The binder covers a largely helical surface of its target, a GIY-YIG nuclease family protein from Anaerolineaceae. Tryptophans and other nonpolar side chains make up much of this patch, alongside several positively charged and polar ones. All structures and binding changes here come from computer prediction, with nothing measured at the bench.

Target sequence, possibly one domain of the protein: MKLDLFPSTGGSYILVLRLTNAVEILVGKSGRIPFPAGVYFYCGSALGSGGLRGRLKHHFKPRTSPHWHIDYLRPHSEIVEVVFSQGDERWECWWTQFLLRQPTAFIPAGGFGATDCRNDCPAHLIGFSETQIPKILRNFTLAWNCQRLPME

Starting binder, a helical minibinder of 73 residues: MEKALEKAMKAAEKLEKKPGDPKAKEKVEKALEKVFEELVGDKEEARELYVPFLIMVAFGNGKLIKAFLKQLQ

Here is the predicted structure of the unmutated complex.
């Protein structure tokens, strides 16, 4: 994976994760949570000093000690695409609310990735049926000025 | 579409000045609906796009709605 394809500027991002097989995952103190097979969108912000590149470097790296909720899911999943927008605006909560209104949206783990959320998002990880992903991404790019980077 | 975006921007400016005003909220809601209806040309598809933004309106966050409208252009 070439991390130099991502800017070092700040922004907001979505990890598009494929989970090929249903699994039960221990997520921090939330306990064992069932994750159906499907595609998951994880919404985050990268407004710190390392910007998008620094934050995404974390997500692509294998980790032995989880730091965030997403780190528990990453070993069981594949990042198939990253969607991102550069700028100082923190879009992650609004992207979450938008995605929750898309077809087949469900929340596998309440509170996931939303520890510091001030906008009452039920979680920042939303699951979908894989067949709906092209429509969801079309709707997203119609509403949001962003870049899509498929990982293959 | 340009007129719809202009009306939405003006409505967002009014909401920014009066964040708790129900009439200002209603004007923003109607303007956003129109923007997306013109964007996709179908009421059902437009609903999938604009309904998520009604939470921005409910918070009275006219500044954030203006930022969204600018990035949509």
């Amino acid at each position: 994976m070439k991390l130099d394809l991502f800017p070092s500027t700040g922004g907001s991002y979505i990890l598009v994760l494929r989970l090929t097989n249903a699994v039960e995952i221990l997520v921090g103190k939330s306990g064992r949570i069932p994750f159906p097979a499907g595609v998951y969108f994880y919404c985050g912000s990268a407004l710190g000093s390392g910007g998008l590149r620094g934050r995404l470097k974390h997500h692509f790296k294998p980790r032995t000690s989880p730091h965030w909720h997403i780190d528990y899911l990453r070993p069981h999943s594949e990042i198939v695409e990253v969607v991102f927008s550069q700028g100082d605006e923190r879009w992650e909560c609004w992207w979450t609310q938008f995605l929750l209104r898309q077809p087949t949206a469900f929340i596998p783990a309440g509170g996931f990735g939303a520890t510091d959320c001030r906008n009452d998002c039920p979680a920042h990880l939303i699951g979908f049926s894989e067949t709906q992903i092209p429509k969801i991404l079309r709707n997203f790019t119609l509403a949001w000025n962003c870049q899509r980077l498929p990982m293959e | 579409m340009e007129k719809a975006l202009e009306k939405a921007m003006k409505a967002a400016e009014k909401l920014e000045k009066k964040p708790g005003d129900p009439k200002a909220k209603e004007k923003v809601e109607k303007a956003l609906e129109k923007v997306f209806e013109e964007l996709v040309g179908d009421k059902e598809e437009a609903r999938e796009l604009y309904v998520p933004f009604l939470i921005m309106v409910a918070f009275g966050n006219g500044k954030l709605i203006k930022a969204f409208l600018k990035q949509l252009q």

The binder's third helix lies across target Trp94, Phe98, Arg101 and Leu142, and its fourth reaches Trp91 and the stretch from Ala143 to Asn145. Every mutant is built on the current lead and compared with it. Mutations are always in the binder, and residues numbered above 73 belong to the target.

## Mutant 1: position 61

Asparagine 61 to aspartate alters a loop residue with no stable contact to the target. The mutation is predicted to be tolerated, with about the same result, so the starting design remains the current lead. Asp61 finds no lasting partner either, which probably explains why the added charge matters so little.

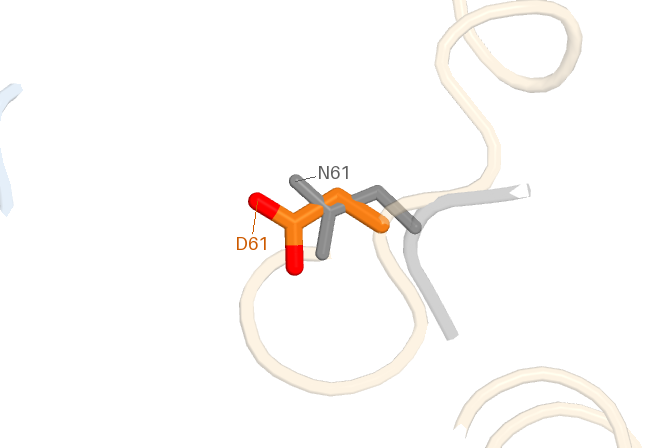
Asparagine 61 to aspartate, with the old side chain gray and the new one orange; target residues, blue in these close-ups, are too distant to appear here. Only one of the repeated predictions is pictured each time, with dashes for its possible hydrogen bonds; the description keeps to bonds found in a majority of the models.

## Mutant 2: positions 55 and 59

Isoleucine 55 to aspartate and phenylalanine 59 to glutamine both fall in helix 3. Ile55 only grazes target Trp94 and Gln97, and Phe59 does the same with Trp94 and Asn119. The modelled interaction gets stronger, and both mutations are carried forward.

Asp55 forms a salt bridge with target Arg101, while Gln59 just brushes Trp94. Trading an underused hydrophobic group for a charge pair is a plausible source of the gain, though neither mutation is tested alone.

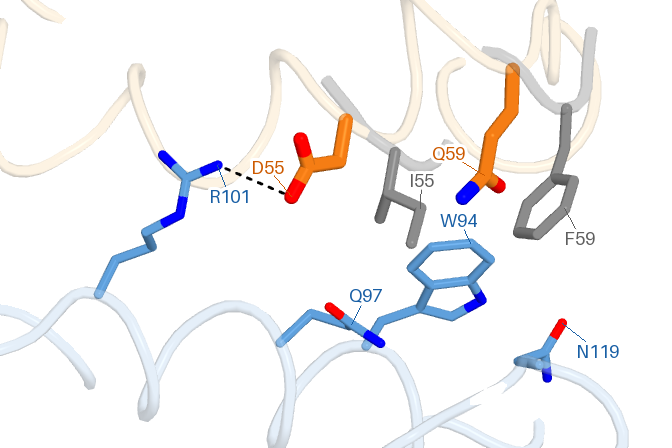
Isoleucine 55 to aspartate and phenylalanine 59 to glutamine, with target Trp94, Gln97, Arg101 and Asn119.

## Mutant 3: positions 67 and 68

In helix 4, alanine 67 to phenylalanine comes with phenylalanine 68 to asparagine. Ala67 rests on target Trp91, and Phe68 on Ala143 and Trp144. This mutant is predicted to bind much more weakly and is dropped. No reliable bound arrangement emerges, so crowding at 67, lost aromatic packing at 68, or both could be responsible.

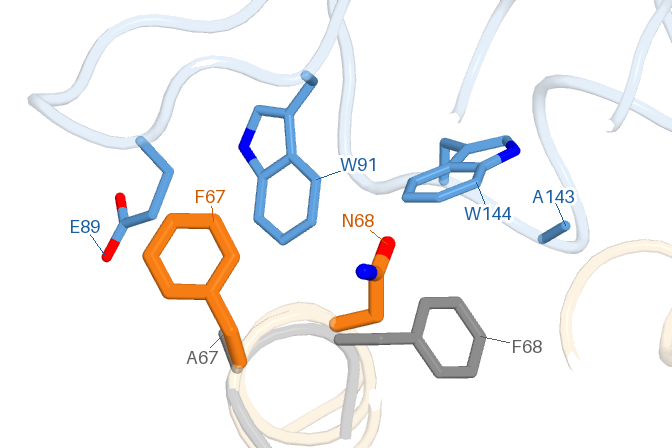
Alanine 67 to phenylalanine and phenylalanine 68 to asparagine, overlaid on the earlier pose beside target Glu89, Trp91, Ala143 and Trp144.

## Mutant 4: position 71

Glutamine 71 to glycine changes a helix 4 residue that lies against target Trp91 and Trp144 and hydrogen bonds to the backbone of Ala143 and Asn145. The modelled interaction gets weaker, so Gln71 stays.

Gly71 hardly reaches Asn145, and the salt bridge from binder Asp55 to Arg101 also disappears. New packing of binder Gln59 on Trp94, and of Leu64 and Ala67 on Glu89, apparently cannot replace what is lost.

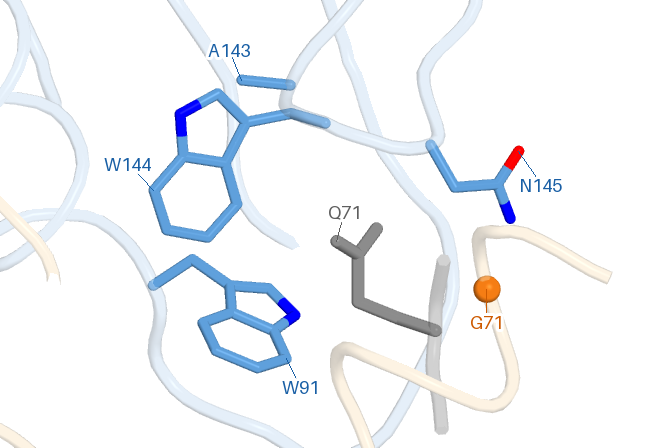
Glutamine 71 to glycine, with target Trp91, Ala143, Trp144 and Asn145.

## Mutant 5: position 52

Proline 52 to glycine replaces a helix 3 residue seated against target Phe98 and Arg101. The mutant is predicted to bind much more tightly and becomes the current lead.

Gly52 itself only skims Gln97, Phe98 and Arg101. Nearby, binder Glu48 gains a backbone hydrogen bond to Gln102 and packing against Lys135, while binder Leu39 loses its contact with Leu142. Removing the rigid proline ring may let the helix settle better against the target, so that the benefit appears at a neighbouring residue.

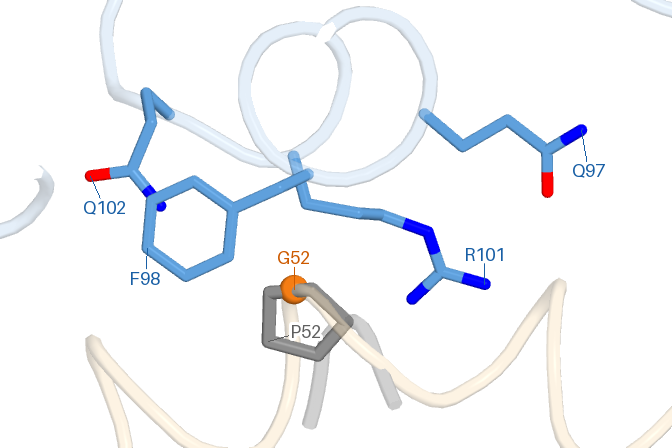
Proline 52 to glycine, with target Gln97, Phe98, Arg101 and Gln102.

## Mutant 6: positions 36 and 64

Phenylalanine 36 to glutamate, in helix 2, is paired with leucine 64 to phenylalanine, in helix 4. Phe36 contacts target Ala143, and Leu64 contacts Trp94. The pair is predicted to be very damaging and is not kept.

Glu36 has no steady partner, Phe64 spreads over Trp94, Gln97, Phe98 and Trp144, and the binder shifts. Some new contacts form, but binder Glu45 loses its salt bridge to Arg138, and Glu48 loses its bond to Gln102 and its packing on Lys135. The larger ring may push the binder out of place, although the loss of Phe36 could matter as much.

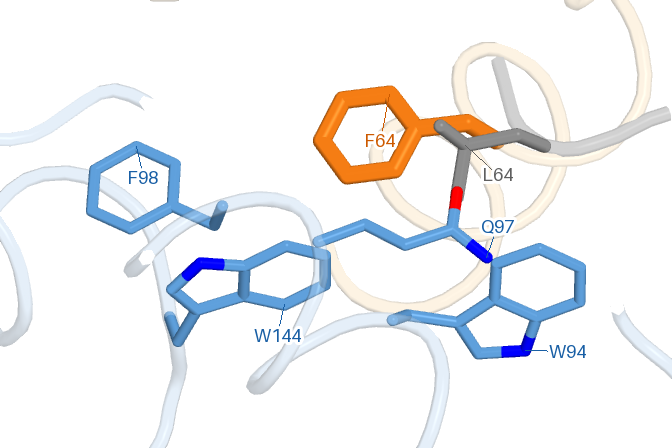
Leucine 64 to phenylalanine, with the old binder overlaid on the new pose near target Trp94, Gln97, Phe98 and Trp144.

## Mutant 7: positions 55 and 68

Here the mutations are aspartate 55 to phenylalanine and phenylalanine 68 to glutamine. Asp55 pairs with target Arg101, while Phe68 covers Ala143 and Trp144. The modelled interaction gets far weaker, and the current lead stands.

Phe55 lies on Trp94 and Gln97 but cannot form a salt bridge. Gln68 still meets Trp144 and hydrogen bonds to the Ala143 backbone, yet binder Gln71 loses its Trp144 packing and its bonds to the backbone of Ala143 and Asn145. Disruption at either site could explain the result.

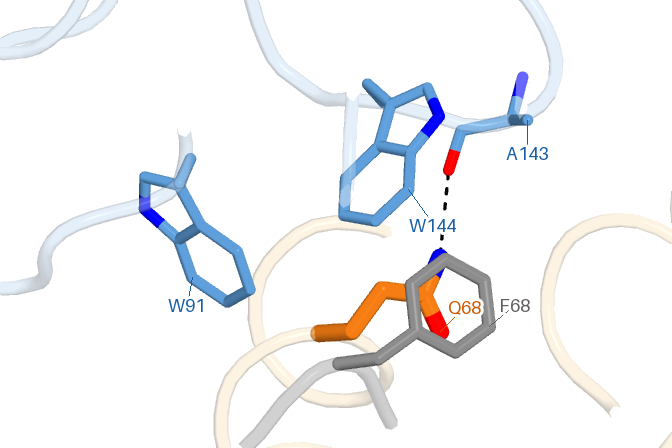
Phenylalanine 68 to glutamine, with target Trp91, Ala143 and Trp144.

## Mutant 8: position 68

Phenylalanine 68 to asparagine now appears alone, replacing the ring that sits on target Ala143 and Trp144. Much weaker binding is predicted, so Phe68 is retained. The binder can no longer be placed with confidence, suggesting that a short polar amide is a poor substitute on this nonpolar spot. This mutation could therefore account for mutant 3, leaving the effect of Phe67 unknown.

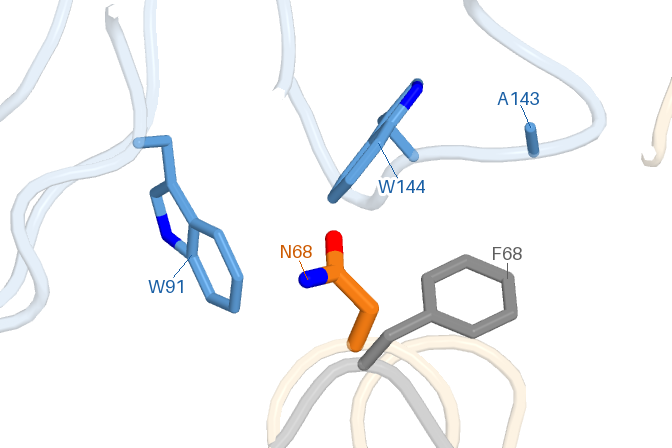
Phenylalanine 68 to asparagine, overlaid on the earlier pose beside target Trp91, Ala143 and Trp144.

## Mutant 9: position 64

Leucine 64 to alanine shortens a helix 4 side chain that touches target Trp94. It is predicted to be advantageous and joins the current lead.

Ala64 still contacts Trp94, and binder Asn61 now does too, although Glu48 gives up packing on Lys135 and a hydrogen bond to Asn139. The smaller side chain probably lets the adjacent loop approach the tryptophan.

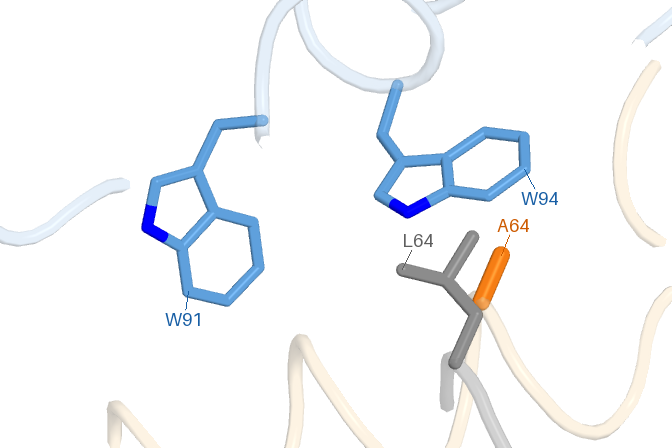
Leucine 64 to alanine, with target Trp91 and Trp94.

## Mutant 10: positions 55 and 59

Aspartate 55 to tryptophan is combined with glutamine 59 to leucine. Asp55 bridges to target Arg101, whereas Gln59 makes only glancing contact with Gln97, Asn119 and Asp120. The mutant is predicted to bind far more weakly and is set aside.

Trp55 leans on Gln97 and Asn119, Leu59 scarcely reaches Asn119, and binder Met56 loses contact with Gln97. As in mutant 7, an aromatic group replaces the charge pair, a likely cost, though both mutants carry a second mutation.

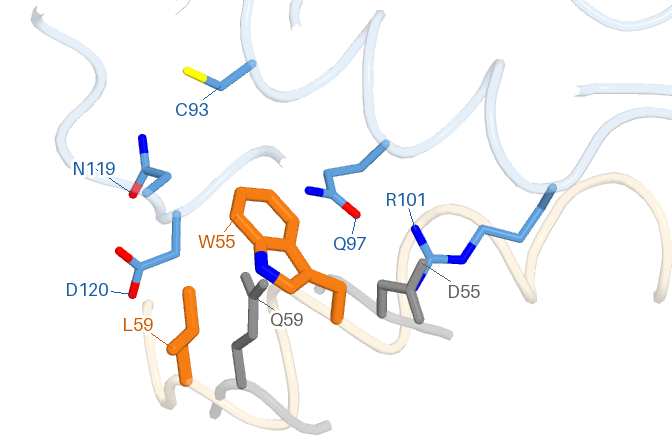
Aspartate 55 to tryptophan and glutamine 59 to leucine, with target Cys93, Gln97, Arg101, Asn119 and Asp120.

## Mutant 11: positions 48 and 61

Glutamate 48 to glutamine, in helix 3, accompanies asparagine 61 to lysine. Glu48 has a backbone hydrogen bond to target Gln102 and a salt bridge with Lys135, and Asn61 rests on Trp94. The modelled interaction is essentially unchanged, and neither mutation is adopted.

Gln48 keeps the backbone bond without the salt bridge. Lys61 stays on Trp94 and adds a hydrogen bond to Asn119. Elsewhere in the binder, Gln59 bonds to Gln97 and Ala67 meets Glu89, while Met56 leaves Gln97. These gains and losses may simply cancel.

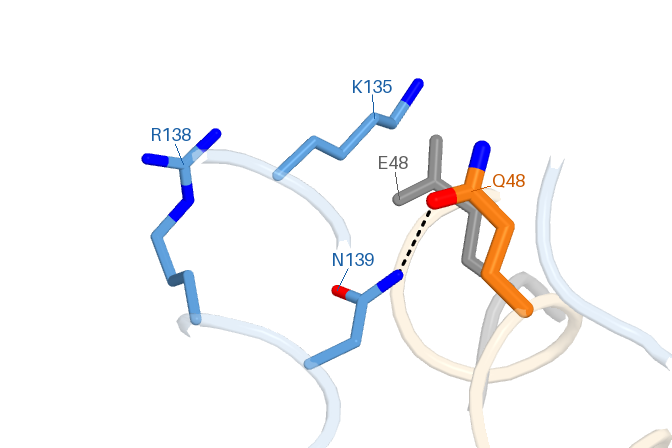
Glutamate 48 to glutamine, with target Lys135, Arg138 and Asn139.

## Mutant 12: positions 48 and 52

This mutant carries glutamate 48 to alanine and glycine 52 to serine. Glu48 engages target Gln102 and Lys135, and Gly52 lightly touches Gln97, Phe98 and Arg101. Together the mutations are predicted to be severely damaging, so both are discarded.

Ala48 makes no stable contact, while Ser52 presses on Phe98 and hydrogen bonds to Gln102. Even a small side chain at 52 might prevent a close fit, but that effect cannot be separated from shortening Glu48.

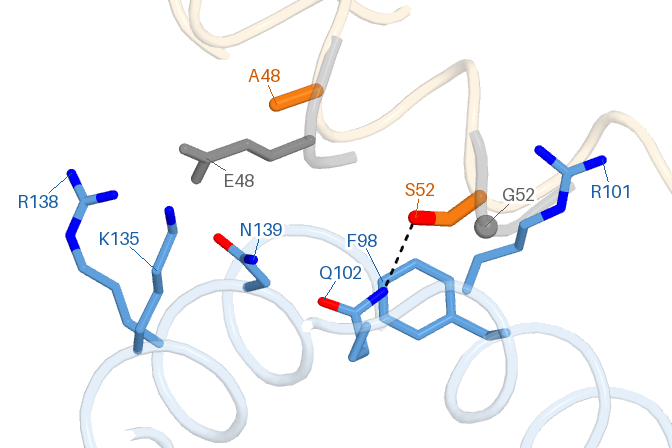
Glutamate 48 to alanine and glycine 52 to serine, with target Phe98, Arg101, Gln102, Lys135, Arg138 and Asn139.

## Mutant 13: position 56

Methionine 56 to valine alters a helix 3 residue spanning target Trp94 and Gln97. Predicted binding is weaker, and Met56 remains. Val56 reaches only Trp94, though binder Glu48 regains its hydrogen bond to Asn139. A short, branched side chain probably cannot cover the same surface as flexible methionine, and valine is also less comfortable in a helix.

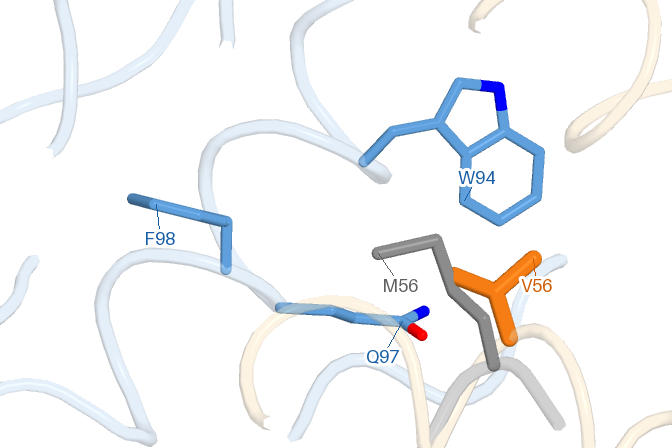
Methionine 56 to valine, with target Trp94, Gln97 and Phe98.

## Mutant 14: position 71

Glutamine 71 to glutamate swaps an amide for a similarly sized carboxylate. Gln71 contacts target Trp91 and Trp144 and bonds to the backbone of Ala143 and Asn145. The modelled interaction weakens, leaving the current lead in place.

Glu71 keeps Trp91 and hydrogen bonds to Asn145, but loses Trp144 and the Ala143 bond. A charged carboxylate cannot donate a hydrogen bond to a backbone carbonyl, which may be the problem. New bonds from binder Glu48 to Asn139 and from Gln59 to the Asn119 backbone do not appear to compensate.

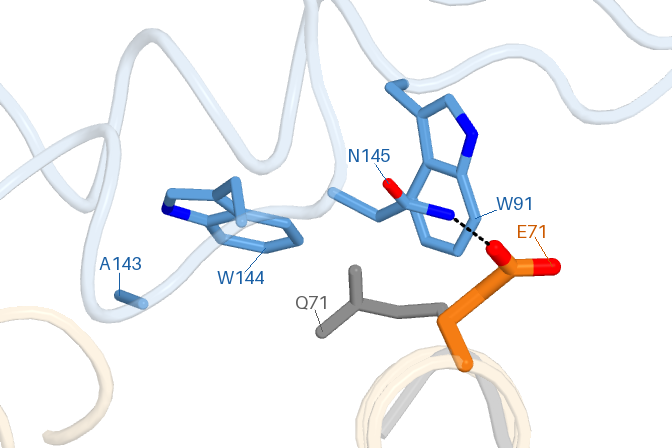
Glutamine 71 to glutamate, with target Trp91, Ala143, Trp144 and Asn145.

## Mutant 15: positions 52 and 68

Glycine 52 to leucine is made together with phenylalanine 68 to leucine. Gly52 skims target Gln97, Phe98 and Arg101, and Phe68 lies against Ala143 and Trp144. The combination is predicted to bind much more weakly and is not carried forward. With no dependable pose to inspect, the cause is uncertain: leucine may be too bulky at 52, too small at 68, or both.

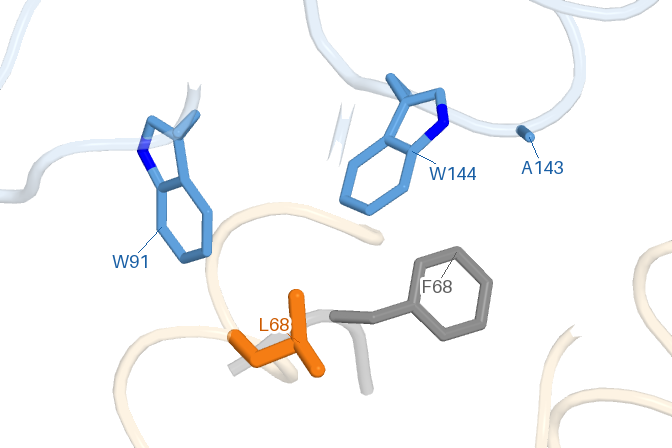
Phenylalanine 68 to leucine, with target Trp91, Ala143 and Trp144.

## Mutant 16: position 49

Leucine 49 to alanine shortens a helix 3 side chain that touches target Asn139 and Leu142. The modelled interaction gets much weaker, so Leu49 is kept. The prediction yields no convincing placement for the binder, presumably because a methyl group cannot reach the surface that leucine covers.

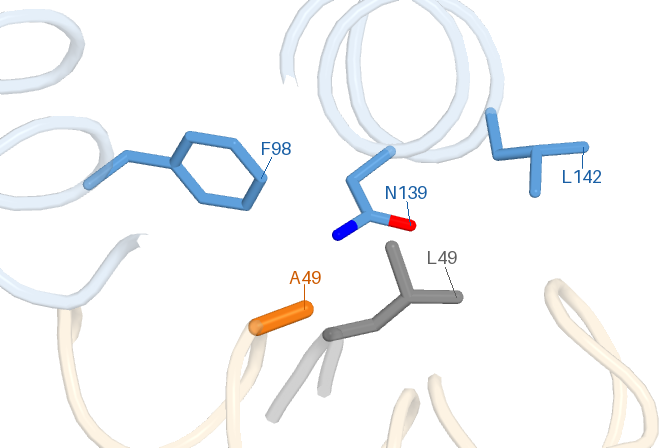
Leucine 49 to alanine, with target Phe98, Asn139 and Leu142.

## Mutant 17: position 68

Phenylalanine 68 to aspartate changes the residue resting on target Ala143 and Trp144. It is predicted to be highly damaging and is rejected. Again there is no trustworthy bound structure. The likely costs are lost aromatic packing and a charge placed against a nonpolar surface.

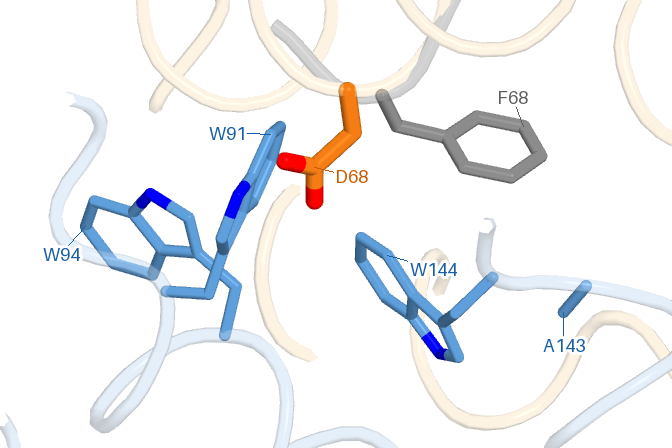
Phenylalanine 68 to aspartate, overlaid on the earlier pose beside target Trp91, Trp94, Ala143 and Trp144.

## The resulting design

The best design overall is mutant 9, which carries proline 52 to glycine, isoleucine 55 to aspartate, phenylalanine 59 to glutamine and leucine 64 to alanine. Its interface is modelled with confidence, and it is predicted to bind much more tightly than the starting binder.

Final sequence: MEKALEKAMKAAEKLEKKPGDPKAKEKVEKALEKVFEELVGDKEEARELYVGFLDMVAQGNGKAIKAFLKQLQ

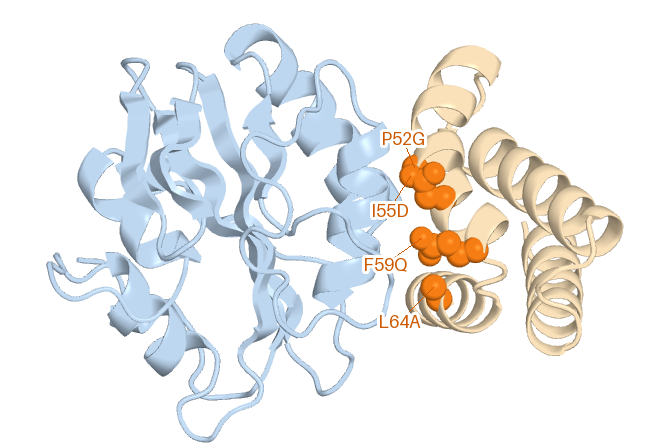
The whole final complex, with the target pale blue, the binder pale orange and side chains that differ from the start as orange spheres.

## What this target wants

The predictions favor large hydrophobic anchors in the binder: phenylalanine at 68 against target Ala143 and Trp144, and leucine at 49 against Asn139 and Leu142. They also favor methionine's reach at 56, across Trp94 and Gln97, and a glutamine amide at 71 to bond with the target backbone. Single mutations support all four. Binder Phe36 and Phe53 add nonpolar contacts, but neither is tested alone.

Small residues are favored at two other binder positions, glycine at 52 facing target Phe98 and Arg101, and alanine at 64 beside Trp94. Aspartate at 55 appears to suit Arg101, although that evidence comes entirely from double mutants. Loop position 61 seems permissive, and 48 accepts glutamine, at least alongside Lys61.

The predictions argue most clearly against small polar or acidic residues at 68, shortening the side chains at 49 or 56, and giving up the amide at 71. More tentatively, they disfavor added bulk at 52 or 64 and an aromatic ring in place of the acid at 55.